Interviewer: The target is a lysozyme inhibitor LprI N-terminal domain-containing protein from Rhodobacterales: MAKLHHTLGTLCAALIWIAALSAPASGLPAAKRDLAYVFADCAGRMSAMMEFQWMFDGAASERTDVTITRFDVLIDATAGPEQTGRELLNWRIEAKMAQSRLLNLATFGQDERLRRQAARAAAQYVAHCEALLLG

The starting antibody Fv, numbered sequentially along each chain, is: VH: QVQLQQSGAELARPGASVKLSCKASGYTKRNYLTSWVKQRTGQGLEWIGENAPYRAYPYHNEKFRGKATLTADKSSSTAYVQLSSLTSEDSAVYFCARFDIQYGLNYWGQGTLVTVSA VL: DVLMTQTPLSLPVSLGDQASISCRSSQSLVSSNGDTNLEWYLQKPGQSPKLLIYKVSNRASGVPDRFSGSGSGTDFTLKISRVEAEDLGVYYCFQSSLAQLTFGGGTKLEIK

The predicted pose of the binder on its target:
Amino acid sequence: MAKLHHTLGTLCAALIWIAALSAPASGLPAAKRDLAYVFADCAGRMSAMMEFQWMFDGAASERTDVTITRFDVLIDATAGPEQTGRELLNWRIEAKMAQSRLLNLATFGQDERLRRQAARAAAQYVAHCEALLLG
Amino acid sequence: QVQLQQSGAELARPGASVKLSCKASGYTKRNYLTSWVKQRTGQGLEWIGENAPYRAYPYHNEKFRGKATLTADKSSSTAYVQLSSLTSEDSAVYFCARFDIQYGLNYWGQGTLVTVSA
Amino acid sequence: DVLMTQTPLSLPVSLGDQASISCRSSQSLVSSNGDTNLEWYLQKPGQSPKLLIYKVSNRASGVPDRFSGSGSGTDFTLKISRVEAEDLGVYYCFQSSLAQLTFGGGTKLEIK
């Protein structure tokens, strides 16, 4: 039972990843659920992380830059002709700005509870993006 | 402040190829695209295509598919356009421009003249 | 397959005049996120184009307030309230809301 639950959990996690990748596009058209949009979102959020880390931890920033490069490759591998460079850039920048807002609140916010909430949210997005690279 | 420096003028024969470069200096982030724009003498501007420093497969204007090949070298902050199978219709000034999603094509190179003559 | 039509092709003016340039798109330029990515550029003789207006009505950095942009959907206008000598050149509208990015044909602003 426990081993079966772990195996089913791994398979369910893979199926959940596929379904989650389809779902986060949140558009009715199938193109909005394309993996390229998911990877562009992650490239944006990790770009915010890299810039934040550069201010405080150069080594972490360099590791995050490698992670961004992996998402760049995945975007190139999955983007179709309907997904223009402008559209993918817009997705990436919106995600970067959203992550930057979380990181700024977590670091410079006036309210300790809000700082902790923002820090957890920022970490959750990073964890989701890193999980996509484990495959 | 970003500056775009383009390669020098090209004189080519019909059927040849030329490769033009556009080097960015100053602060550069991953969140831009490099666009290429053609202008024949006395004519208007034509968008050729664009790519990002991180993409292997750029997006082209369909009119230039097969004519123009866009590439980039992230390590040198340089974008390239290769024009193939040149004809007199390819004689023009070719501009590179940096697309910023907030501001559009807000930085332009000085242009490269390509002259195709028999 | 977006067609961008500018009128007039040539606009002769005297210094100090108001100038008005029209740009019309064959398709709506409102993107799915509600933005309208319509820009105006000025190209002076022998120079590269320079961004004047982005997103219909926002002046680029360093652009004087005598330049104003307006419009929506398919119809857009650039106005210059008092033309100065440095304003002479060719004006282009440009759309980046749709996949095949497109310049208008240009409008030459010149002295009578």
């Amino acid at each position: 039972m426990a081993k079966l639950h772990h195996t089913l959990g791994t398979l369910c996690a893979a199926l959940i990843w596929i379904a989650a990748l389809s779902a986060p596009a949140s558009g009715l058209p199938a193109a909005k659920r394309d993996l390229a949009y998911v990877f562009a979102d992650c490239a944006g959020r990790m770009s915010a992380m890299m810039e934040f880390q550069w201010m405080f931890d150069g080594a972490a920033s360099e590791r995050t830059d490698v992670t961004i490069t992996r998402f760049d490759v995945l975007i190139d591998a999955t983007a179709g002709p309907e997904q223009t460079g402008r559209e993918l850039l817009n997705w990436r920048i919106e995600a970067k700005m959203a992550q930057s807002r979380l990181l700024n609140l977590a670091t410079f916010g006036q309210d300790e509870r809000l700082r902790r909430q923002a820090a957890r949210a920022a970490a959750q997005y990073v964890a989701h993006c890193e999980a996509l690279l484990l495959g | 402040q970003v500056q775009l420096q383009q390669s020098g003028a090209e004189l080519a024969r019909p059927g040849a190829s030329v490769k033009l470069s556009c080097k960015a200096s100053g602060y550069t982030k991953r969140n831009y695209l490099t666009s290429w724009v053609k202008q024949r003498t006395g004519q208007g501007l034509e968008w050729i295509g664009e790519n990002a420093p991180y993409r292997a497969y750029p997006y082209h204007n369909e009119k230039f598919r097969g004519k123009a090949t866009l590439t980039a070298d992230k390590s040198s902050s340089t974008a390239y356009v290769q024009l193939s199978s040149l004809t007199s219709e390819d004689s023009a000034v070719y501009f590179c421009a940096r697309f910023d999603i907030q501001y559009g094509l807000n930085y332009w190179g000085q242009g490269t003249l390509v002259t195709v003559s028999a | 397959d977006v067609l961008m039509t500018q009128t007039p092709l040539s606009l002769p003016v005297s210094l100090g005049d108001q100038a008005s340039i029209s740009c019309r798109s064959s398709q709506s330029l409102v993107s799915s996120n509600g933005d309208t990515n319509l820009e105006w550029y000025l190209q002076k003789p022998g120079q590269s184009p320079k961004l004047l207006i982005y997103k219909v009505s926002n002046r680029a950095s360093g652009v004087p307030d005598r330049f104003s942009g307006s419009g929506s959907g398919t119809d857009f206008t650039l106005k210059i309230s008092r033309v100065e000598a440095e304003d002479l050149g060719v004006y282009y509208c440009f759309q980046s809301s749709l996949a095949q990015l497109t310049f208008g044909g240009g409008t030459k602003l010149e002295i009578k």

Where does it sit?

Designer: On a mostly helical surface. Heavy R30 and R55 form salt bridges with the target's acidic patch of D65, D72 and D76. Heavy L33, F99 and I101 surround target L89, and both chains meet target R86. Every structure and outcome here is computed, not measured.

Interviewer: Does heavy Y54→D outperform the starting design?

Designer: No, it is predicted to underperform. The CDR-H2 tyrosine lies against target D72 and R92, while the variant has no reliable pose. Aspartate probably suffers from losing the ring and bringing negative charge near D72.

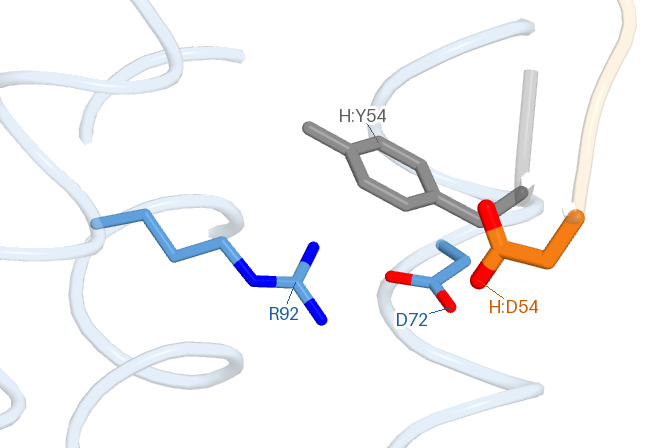
Heavy Y54→D beside target D72 and R92, with the old side chain gray, the new one orange and target residues blue. Dashes in these pictures mark polar contacts in a single prediction; the discussion ignores those that don't recur across predictions.

Interviewer: Is light L101→Y a gain or a loss?

Designer: A predicted gain, giving a new best design so far. Both residues rest against target R86 from CDR-L3, so the contacts don't settle why, though aromatic rings often suit arginine.

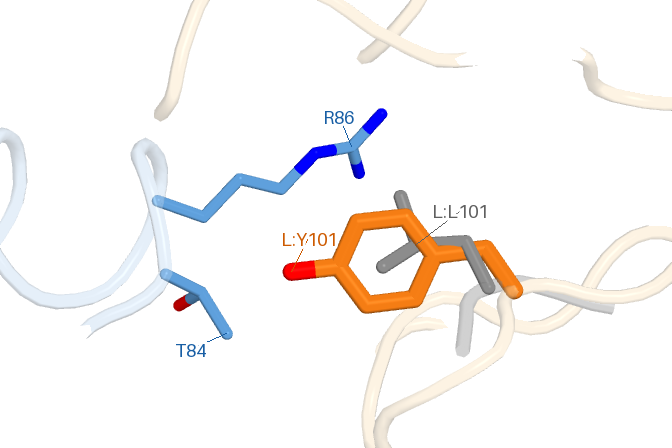
Light L101→Y with target T84 and R86.

Interviewer: Estimate the effect of heavy R55→F with heavy A56→G.

Designer: They likely impair binding. Both original residues now only graze target D76, and the variant cannot be placed with confidence. Lost positive charge or a looser CDR-H2 could be responsible.

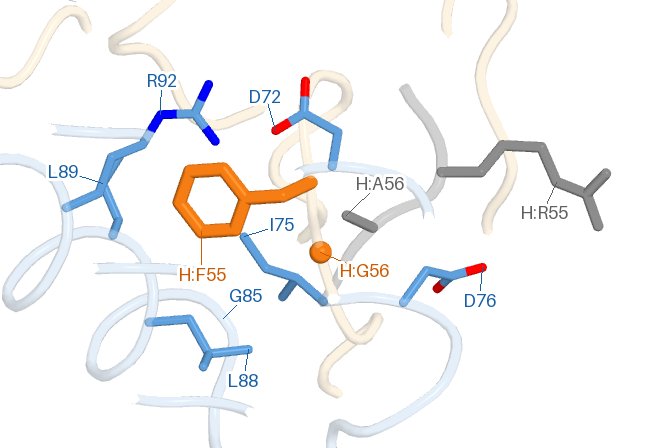
Heavy R55→F and A56→G near target D72, D76 and L88.

Interviewer: Do heavy Y54→F, heavy Y103→Q and light N33→S together beat the best design so far?

Designer: Yes, in the prediction, and all three stay. Heavy 54 trades target D72 for L89 and R92. Previously without steady contacts, heavy 103 now brushes target R86, and light 33 hydrogen-bonds to E87. The pose shifts: light E39 gains a salt bridge with R86 and light Y101 a hydrogen bond to its backbone, while heavy F99 and I101 leave L89. No single mutation can take the credit.

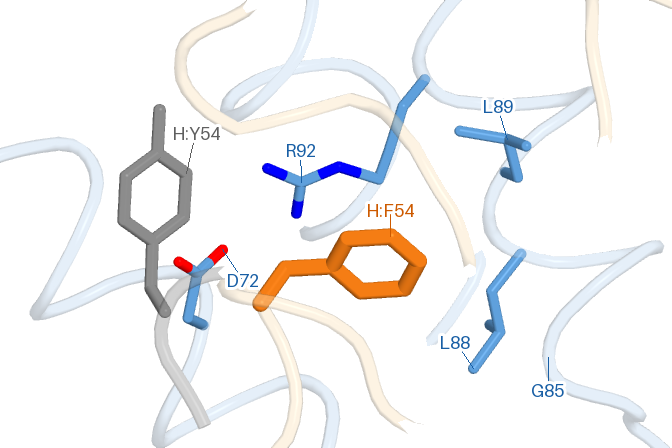
Heavy Y54→F among target D72, L89 and R92.

Interviewer: Would heavy G104→S be a gain or a loss?

Designer: Neither, as modelled, so glycine stays. It only skims target R86 from CDR-H3, and serine makes no lasting contact.

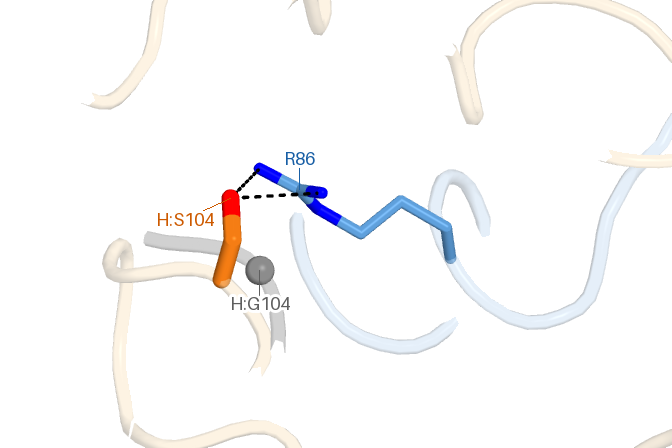
Heavy G104→S near target R86.

Interviewer: What do you expect from heavy Y32→G with light Y101→T?

Designer: Much weaker predicted binding. Heavy 32 gives up a marginal touch on target L89. Light 101 loses both T84 and the backbone bond to R86, plausibly because threonine is too short, though the glycine may also hurt.

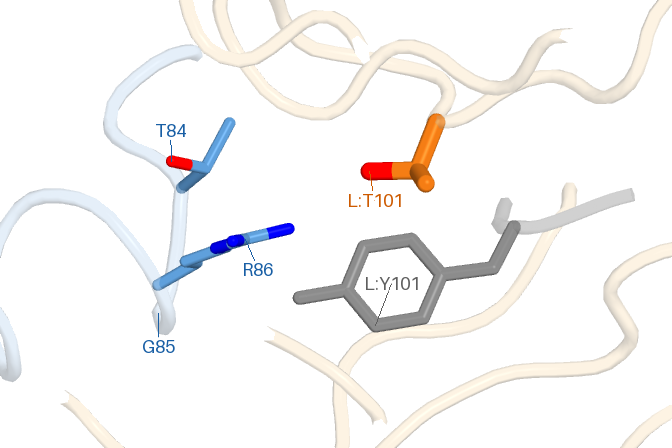
Light Y101→T with target T84, G85 and R86.

Interviewer: Does light S31→P with light S96→R outperform the best design so far?

Designer: No, it is predicted to fall far behind. Proline drops a faint contact with target E87. At 96, a hydrogen bond to target R86 gives way to two neighboring positive charges. The pose moves and the light E39 salt bridge breaks. Repulsion is a plausible cause, but proline's share is unknown.

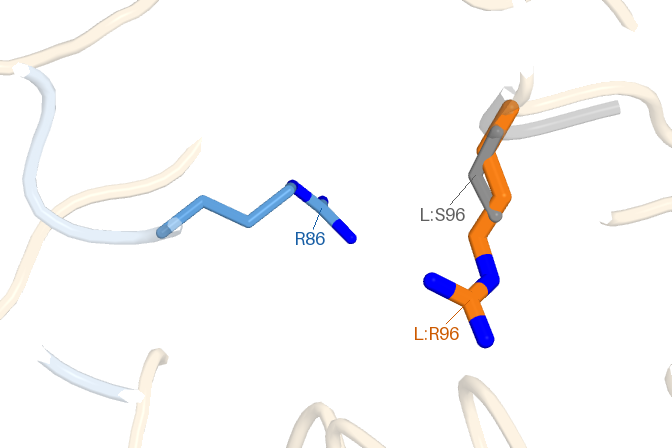
Light S96→R beside target R86.

Interviewer: Is heavy G104→N a gain or a loss?

Designer: Neither, by prediction, and glycine remains. Like serine, asparagine loses the slight touch on target R86, suggesting that this position contributes little.

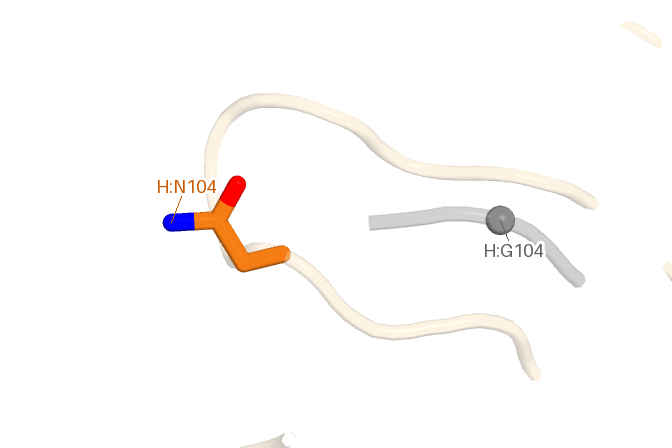
Heavy G104→N, with no target residue close enough to draw.

Interviewer: Estimate the effect of heavy L33→Q with light L98→G.

Designer: They likely impair binding severely, and no dependable pose emerges. Heavy L33 covers target G85, R86 and L89, whereas light L98 only grazes T84. I suspect the polar glutamine against L89, but the mutations aren't separated.

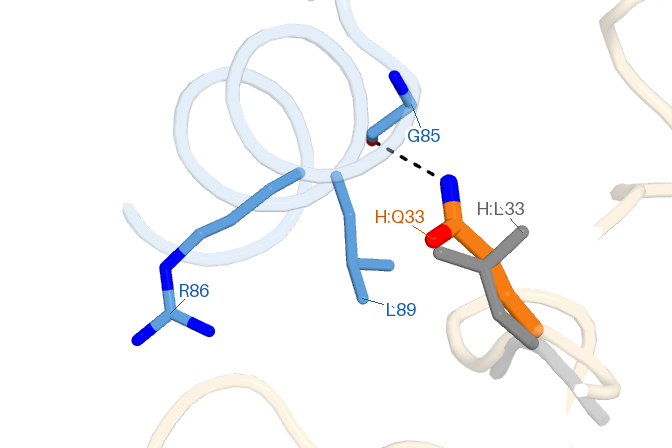
Heavy L33→Q with target G85, R86 and L89.

Interviewer: Does heavy N31→Y beat the best design so far?

Designer: No, it is predicted to do far worse. This CDR-H1 asparagine hydrogen-bonds to target S47 and R92. Tyrosine instead bonds to D72 and leans on R92, but the pose shifts and light E39 loses R86. The ring seems too bulky here.

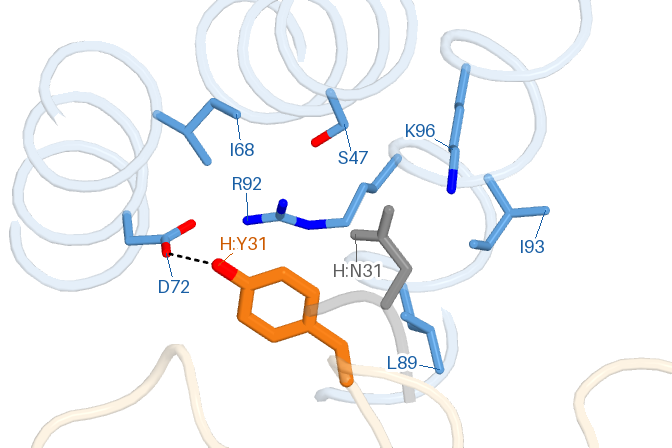
Heavy N31→Y among target S47, D72 and R92.

Interviewer: Would light N37→Y be a gain or a loss?

Designer: A large predicted loss. Either residue contacts target R86 from CDR-L1, but tyrosine shifts the pose. Light E39 and Y101 lose their bonds to R86, and heavy N31 its bond to S47. This particular side chain apparently fits poorly in these surroundings.

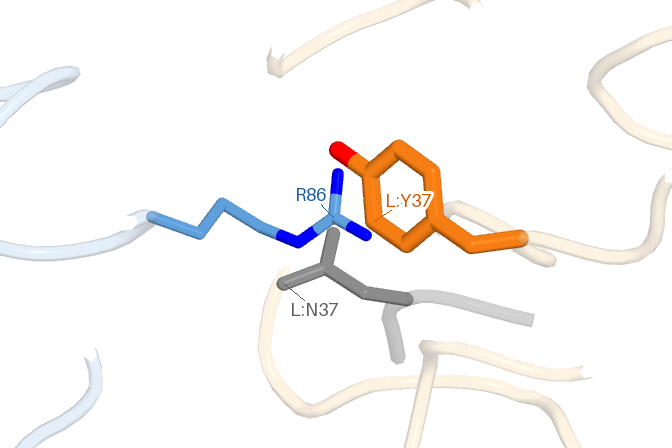
Light N37→Y beside target R86.

Interviewer: What is your estimate for heavy Q102→L?

Designer: It likely improves binding, and is kept. From CDR-H3, glutamine only brushes target R86, N90 and E94. Leucine settles against N90, I93 and E94, probably burying nonpolar surface along that helix.

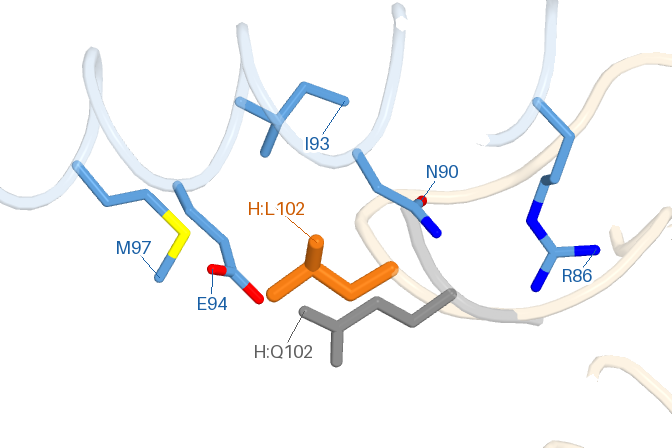
Heavy Q102→L with target N90, I93 and E94.

Interviewer: Does heavy I101→G with light N37→F outperform the best design so far?

Designer: Yes, as computed, and both carry forward. Glycine gives up most of the contact with target I93, while phenylalanine extends from R86 to E87 and N90. Heavy L102 reaches M97, light S31 bonds to E87, and light S33 meets W91. The contrast with tyrosine at light 37 could reflect the missing hydroxyl or the changed CDR-H3.

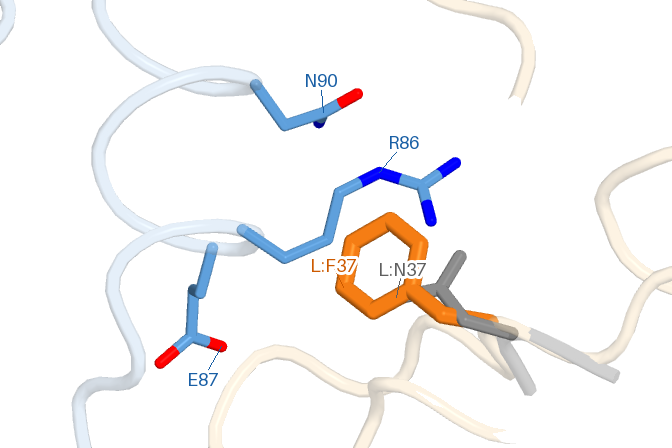
Light N37→F with target R86, E87 and N90.

Interviewer: Is heavy L33→G a gain or a loss?

Designer: A predicted loss. Leucine fits against target G85 and L89, while glycine hardly reaches L89. Heavy L102 gains a backbone bond to R86, but light S96 loses its bond there. Leucine's nonpolar bulk appears useful in itself.

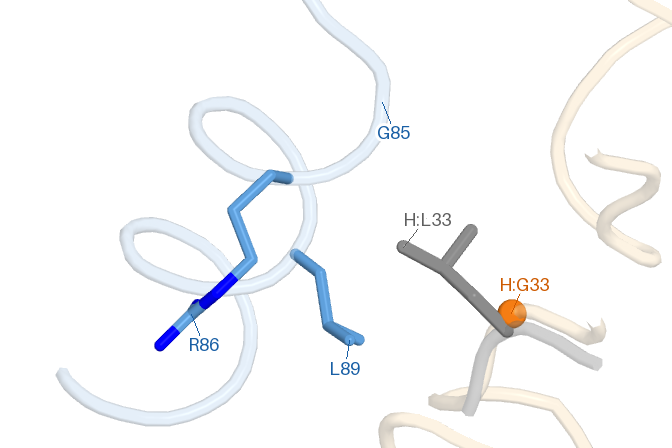
Heavy L33→G with target G85, R86 and L89.

Interviewer: Which design is best overall?

Designer: The one combining heavy Y54→F, I101→G, Q102→L and Y103→Q with light N33→S, N37→F and L101→Y. It is predicted to bind far better than the start, with a confidently modelled interface: VH: QVQLQQSGAELARPGASVKLSCKASGYTKRNYLTSWVKQRTGQGLEWIGENAPFRAYPYHNEKFRGKATLTADKSSSTAYVQLSSLTSEDSAVYFCARFDGLQGLNYWGQGTLVTVSA VL: DVLMTQTPLSLPVSLGDQASISCRSSQSLVSSSGDTFLEWYLQKPGQSPKLLIYKVSNRASGVPDRFSGSGSGTDFTLKISRVEAEDLGVYYCFQSSLAQYTFGGGTKLEIK

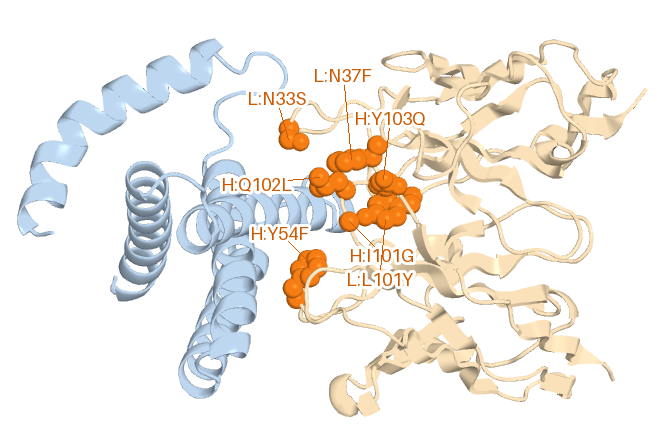
The final complex, with the target pale blue, the binder pale orange and side chains that differ from the start as orange spheres.

Interviewer: What does this target want from a binder?

Designer: The predictions favor surrounding target R86 with an acid at light E39, a small hydrogen-bonding partner at light S96, and rings at heavy F99, light F37 and light Y101. They favor nonpolar side chains along that helix: heavy L33 and F54 against L89, and heavy L102 against I93 and M97.

Heavy R30 and R55 complement the acidic patch, compact heavy N31 bonds to S47 and R92, and serines at light 31 to 33 bond to E87.

The predictions argue against an acid at heavy 54, a bulky ring at heavy 31, stripping heavy 33 of its side chain, and tyrosine at light 37 in the setting tried. Less certainly, because they come paired with other mutations, they disfavor positive charge beside R86, a short residue at light 101 and losing heavy R55.